# Side-chain preferences of a minibinder against a tRNA ligase B5 domain

The target is the B5 domain of the chloroplastic phenylalanine–tRNA ligase beta subunit from *Phaeodactylum tricornutum*, and the binder is a 92-residue minibinder.

Target sequence: KVLKPIVLNYKTIVEILGPIKKRTNEHLIYISPETVTDYLKRLNFKFLFDSSTLNWEVTIPSIRSDDITREIDLIEEVGRLHGFNNFLT

Starting binder sequence: GPVLDELKKFTKKELGDDWDLLDEGPKVLSVQITYKGKFFLLVVGLKESGKYELFIIYIKDGKIDDHTAKIYSAEEVIKQYKSFIKNLIAAN

A model of the two together, with the target as the first chain:
Amino acid sequence: KVLKPIVLNYKTIVEILGPIKKRTNEHLIYISPETVTDYLKRLNFKFLFDSSTLNWEVTIPSIRSDDITREIDLIEEVGRLHGFNNFLT
Amino acid sequence: GPVLDELKKFTKKELGDDWDLLDEGPKVLSVQITYKGKFFLLVVGLKESGKYELFIIYIKDGKIDDHTAKIYSAEEVIKQYKSFIKNLIAAN
Repeated sequence: KVLKPIVLNYKTIVEILGPIKKRTNEHLIYISPETVTDYLKRLNFKFLFDSSTLNWEVTIPSIRSDDITREIDLIEEVGRLHGFNNFLT
Repeated sequence: GPVLDELKKFTKKELGDDWDLLDEGPKVLSVQITYKGKFFLLVVGLKESGKYELFIIYIKDGKIDDHTAKIYSAEEVIKQYKSFIKNLIAAN
């Protein structure tokens, strides 16, 4: 059961998730690549990041292979963590 | 560290309220510049080599318009970071 990695593209994350409005100054804030990397670590996903393309090559553990099969599924996971993390601050 | 602290201080000095601190730690400074309708993410990370990687990401109309990612010495990353902000202000 070797699962193919999913390529997660930072450009696509920015386009799909868009910004979040910061309450204190109402600035529109985009997720950073370092935050995406942190979320992948929190999910215990293995990945290789290429700074020149801003892409993560993400390996999905078999226990998640039924629900995370496409880039959009990963983007949804990142978006959930990003919304949750900002709610807690 | 003193490199990242200097960059944060410079950012506040030059941009006033036109930026936001996104992440700060011993090895990382991540800021977003919101200047005259333009959005830039500047991320500086200290590598195990002792050098610094500077990402500059321009977001236009909700999309990545351009980016650079380059590794510099401590002295060079300071110069490159400051030059970017000075040029942004001068061009607008």

The site centres on target residues His27 to Pro33, which run from a strand through a loop into a helix. Around them lie the target's polar Lys22 and Asn25, a helix bearing Tyr10, Lys11, Val14 and Glu15, and a turn between Phe49 and Leu54. The binder meets this surface with five strands.

All structures and outcomes here are computed, and none is confirmed by experiment. Each mutant is made from, and compared with, the best binder so far, called the template.

## The central sheet and its margins

The binder is first changed by F39E+F55V+H67M. Its Phe39 lies against target Leu28 and Tyr30, and its Phe55 against target Phe49 and Ser51, while its His67 touches target Leu54 and hydrogen-bonds to the Ser52 backbone. What follows for predicted binding is severe impairment. The mutant cannot be placed reliably on the target; losing three rings together may remove too much packing.

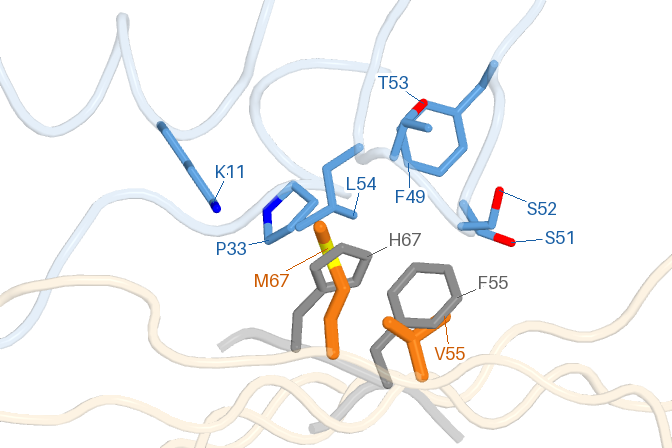
H67M and F55V near target Phe49, Ser51, Ser52 and Leu54, with old side chains gray, new ones orange and target residues blue. The close-ups each come from a single predicted structure, whose polar contacts are dashed; the text counts only contacts that most of the models share.

L22F replaces a first-strand leucine resting on target Ile29. It renders the modelled binder less sticky. The phenylalanine keeps that contact and adds target Ser32, so the contacts alone do not explain the decline.

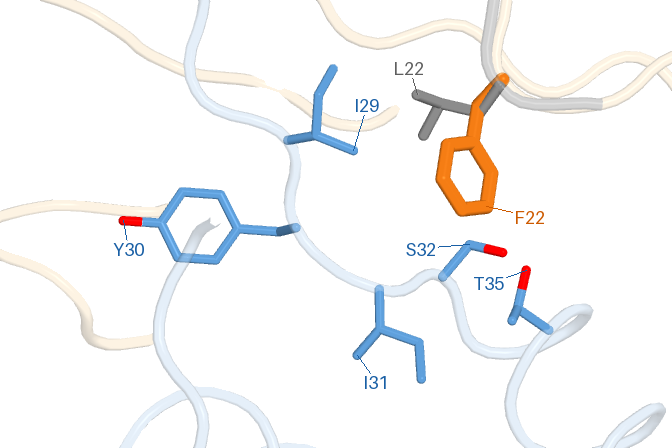
L22F beside target Ile29 and Ser32.

D18L+S30T+G62Y alters three marginal contacts: binder Asp18 grazes target His27, binder Ser30 target Ser32, and binder Gly62 target Val14, Glu15 and Tyr30. The mutant is predicted to underperform the template greatly. Its Tyr62 reaches target Pro19 and Tyr30, its Leu18 has no stable partner, and its Asp20 switches salt bridges from target Lys22 to Arg23. Replacing a loop glycine may introduce strain, but no substitution is isolated.

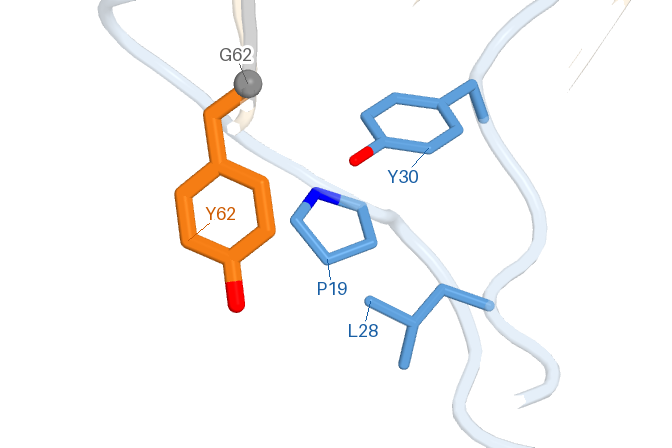
G62Y with target Pro19, Leu28 and Tyr30.

F39A removes the third-strand ring that covers target Leu28 and Tyr30. Carrying it, the binder is expected to bind much like the template, which is retained. Binder Ala39 still touches target Tyr30, and binder Asp23 gains hydrogen bonds to target Ser32 and Thr35. The ring appears dispensable, or its loss is compensated.

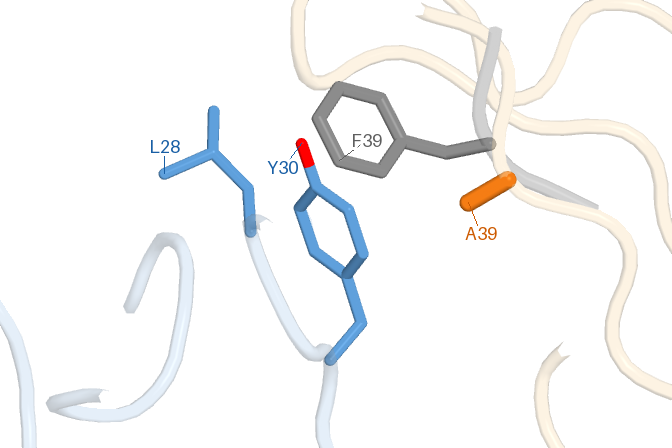
F39A facing target Leu28 and Tyr30.

## The helical patch and the polar edge

I64V shortens a fifth-strand residue lodged against target Tyr10, Lys11 and Val14. The computed interface is better than the template's, and this mutant takes its place. Valine keeps the same partners, while binder Asp23 bonds to target Ser32 and Thr35, and binder Val28 replaces Val43 against target Glu34. The smaller side chain may let the sheet settle more favorably.

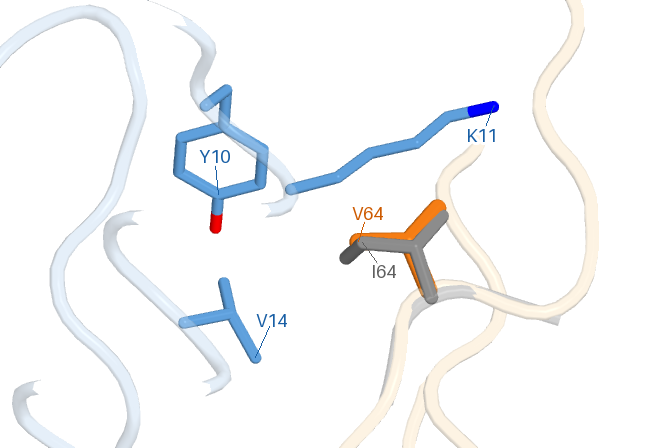
I64V against target Tyr10, Lys11 and Val14.

D20N neutralizes a first-strand aspartate that forms a salt bridge with target Lys22, hydrogen-bonds to Asn25 and His27, and leans on His27 and Ile29. No net effect on binding is predicted, and the template stands. Asparagine preserves everything except the salt bridge, suggesting that the charge contributes little.

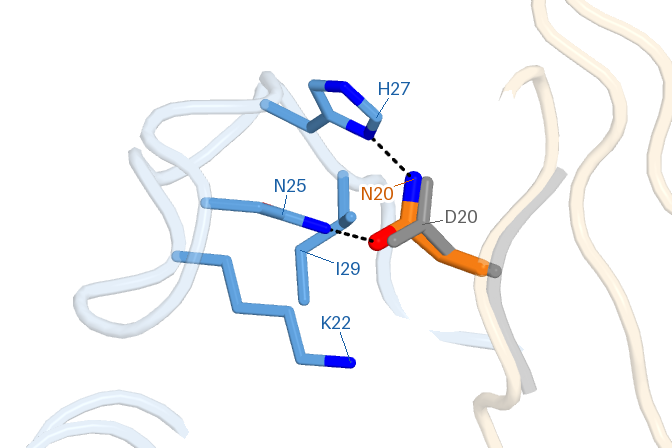
D20N among target Lys22, Asn25, His27 and Ile29.

D23N+Q32T alters binder Asp23, bonded to target Ser32 and Thr35, and binder Gln32, bonded to the backbone of target Leu28 and Tyr30. In prediction, the mutant falls far short of the template. Neither replacement keeps these hydrogen bonds. Threonine is probably too short to reach the backbone, and asparagine is a weaker acceptor than aspartate, though their shares cannot be separated.

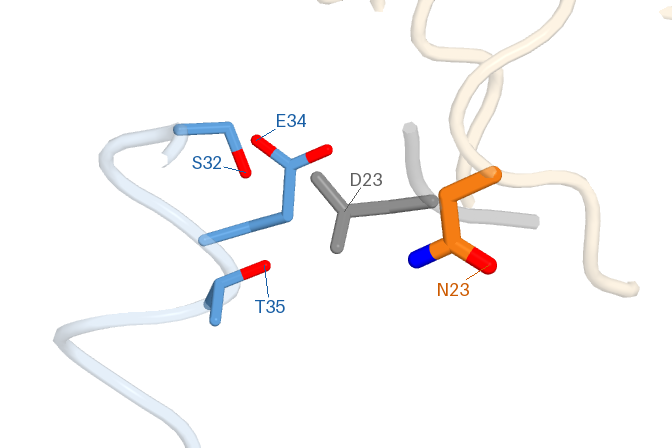
D23N near target Ser32, Glu34 and Thr35.

L22F+V28F enlarges binder Leu22, now touching target Ile29 and Ser32, and binder Val28, touching target Glu34. With both rings, the binder is expected to bind worse than the template. Its Phe22 keeps the same partners, its Phe28 only brushes target Glu34, and its Asp23 loses its hydrogen bonds. Crowding is plausible, and L22F, already unfavorable alone, may suffice.

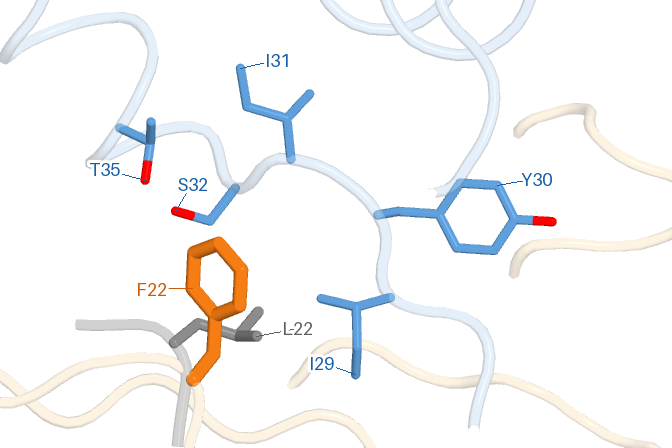
L22F with target Ile29, Ser32 and Thr35.

## The hydrophobic centre and its charged rim

D17T+I57M changes binder Asp17, a loop residue skimming target His27, and binder Ile57, seated among target Tyr10, Pro33 and Leu54. The modelled interface is far worse than the template's. The threonine remains peripheral, but the methionine retains only target Tyr10, and the binder shifts on the target. A compact, branched side chain probably fills this site better than a flexible one.

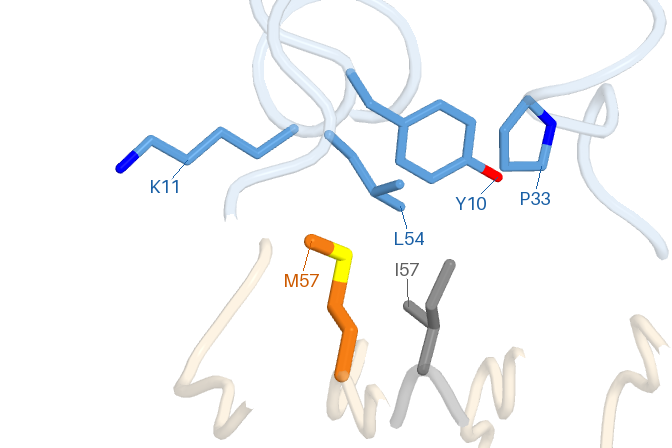
I57M among target Tyr10, Pro33 and Leu54.

K63E reverses the charge of a fifth-strand lysine lying against target Glu15. Predicted binding is essentially unchanged, and the substitution is not kept. The glutamate maintains the contact despite the like charges, perhaps because solvent screens their repulsion.

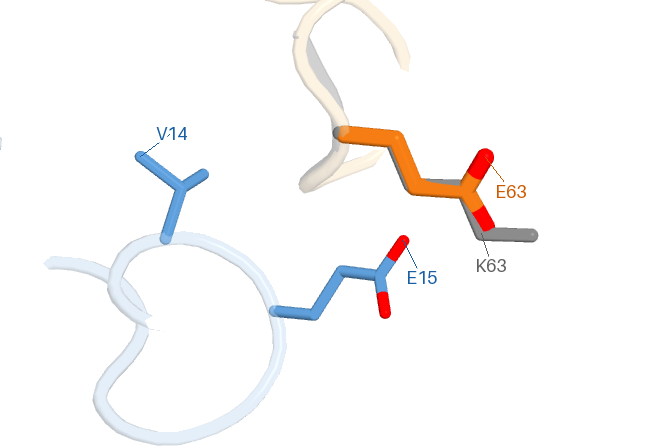
K63E beside target Val14 and Glu15.

K12D+D20F+L41I changes three binder residues: helical Lys12, which has no lasting target contact; Asp20, bonded to target Lys22, Asn25 and His27; and Leu41, which touches target Ser32. The modelled binder is about as sticky as before, so the template stays. Its Phe20 lies on target His27 and Ile29 without polar bonds, while its Ile41 adds target Tyr30. A loss and a gain may cancel.

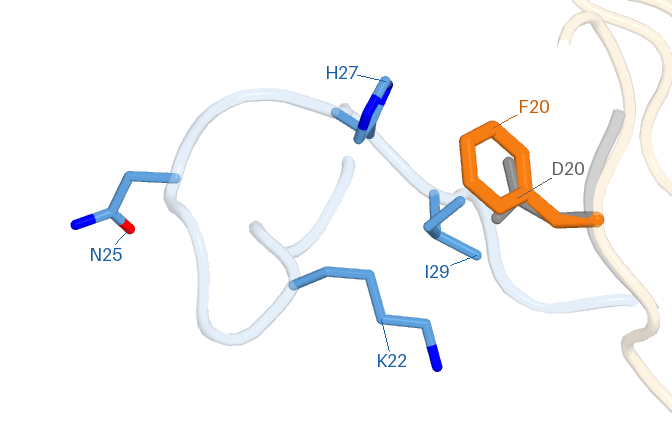
D20F with target Lys22, Asn25, His27 and Ile29.

T34S+I59L+V64A alters binder Thr34, which grazes target Leu28; binder Ile59, on target Val14 and Tyr30; and binder Val64, on target Tyr10, Lys11 and Val14. The mutant underperforms the template by a wide computed margin. The serine bonds to target His27 and the leucine keeps both partners, but the alanine loses target Val14. Alanine may be too small here, although the other substitutions could contribute.

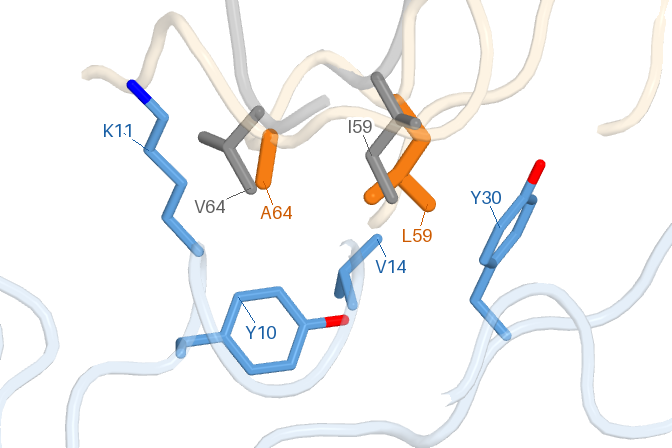
V64A and I59L against target Tyr10, Lys11, Val14 and Tyr30.

## The surface around target Tyr30 and its flanks

K12D+L41I again replaces the binder's outlying Lys12 and its Leu41, which touches target Ser32, this time leaving position 20 alone. Carrying this pair, the binder is predicted to bind better and becomes the template. Its Ile41 spans target Tyr30 and Ser32 while its Asp12 finds no steady partner, so added packing is the likelier cause, though a charge effect remains possible. By comparison, D20F appears to cancel this gain.

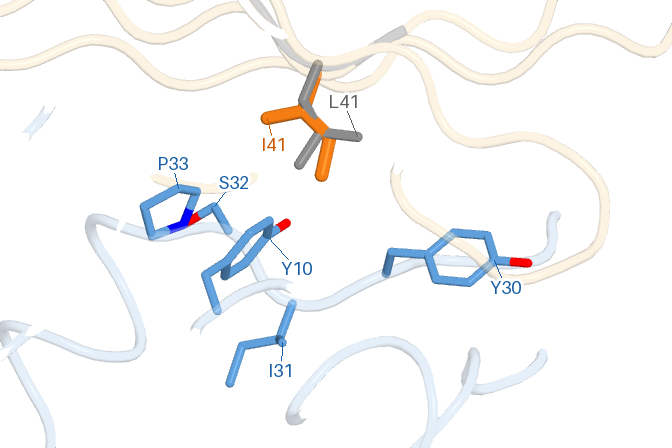
L41I beside target Tyr30, Ser32 and Pro33.

V28F+K63E+Y81F changes binder Val28, on target Glu34; binder Lys63, on target Glu15; and binder Tyr81, a helical residue without stable target contact. The computed interface is much poorer than the template's. Binder Phe28 still meets target Glu34, but binder Glu63 loses its packing while staying near the like-charged target Glu15, and binder Asp23 releases target Ser32. Since K63E alone is tolerated on an earlier template, bulk at position 28 or the combination may be responsible.

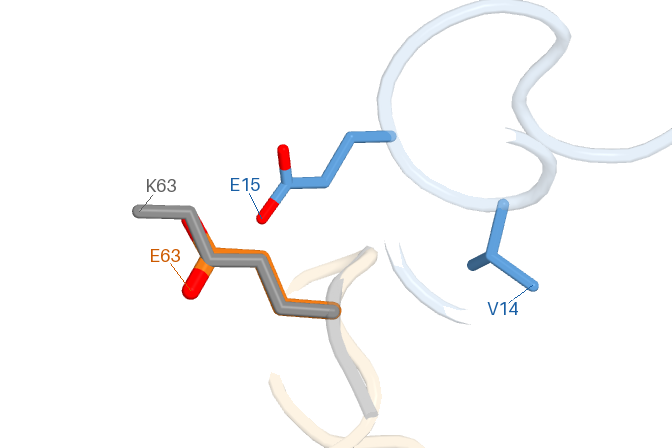
K63E near target Val14 and Glu15.

D20N+F39I+F55I replaces the binder aspartate paired with target Lys22 and two rings, one on target Leu28 and Tyr30, the other on target Phe49 and Ser51. The predicted result is enhanced binding, and all three are carried forward. Binder Asn20 hydrogen-bonds to target Lys22, Asn25 and His27; the isoleucines keep target Tyr30 and Ser51, respectively; and binder Thr34 gains target His27. Beta-branched residues may suit these strands, but the credit belongs to the set.

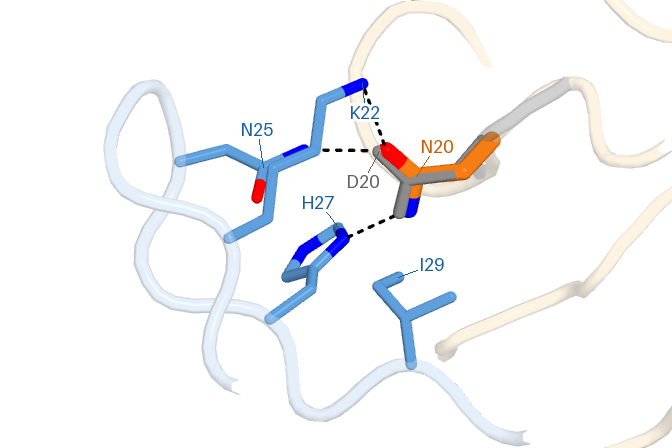
D20N facing target Lys22, Asn25, His27 and Ile29.

I59V trims a fourth-strand residue that now touches only target Tyr30. It leaves the modelled binder no more or less sticky and is not adopted. Valine keeps that contact, which may be sufficient, although binder Ile41 loses target Tyr30 and Ser32.

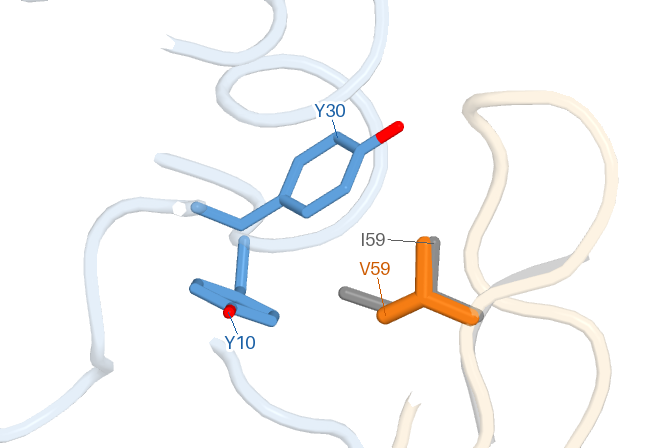
I59V with target Tyr10 and Tyr30.

## The interface as a whole

The best design carries K12D+D20N+F39I+L41I+F55I+I64V. Its interface is modelled with confidence, and its predicted binding is far better than that of the starting binder.

Final binder sequence: GPVLDELKKFTDKELGDDWNLLDEGPKVLSVQITYKGKIFILVVGLKESGKYELIIIYIKDGKVDDHTAKIYSAEEVIKQYKSFIKNLIAAN

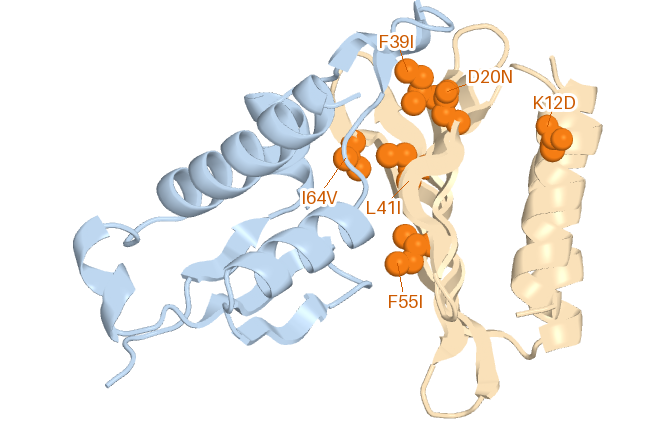
The final complex, with the target pale blue, the binder pale orange and side chains that differ from the start as orange spheres.

The predictions favor compact, branched hydrophobic residues across the binder's sheet: isoleucines at 39, 41 and 59 around target Tyr30, isoleucine at 55 on target Ser51, isoleucine at 57 among target Tyr10, Pro33 and Leu54, and valine at 64 against the target helix. Alanine at 39 and valine at 59 are tolerated.

They also favor keeping the binder's hydrogen bonds: asparagine or aspartate at 20 for target Asn25 and His27, aspartate at 23 for target Ser32 and Thr35, and glutamine at 32 and histidine at 67 for the target backbone. Phenylalanine at binder position 22 is disfavored, as it probably is at 20. On the weaker evidence of combined substitutions, the predictions also discourage aromatic bulk at 28 or 62, methionine at 57, alanine at 64, and replacing the polar residues at 23, 32 or 67.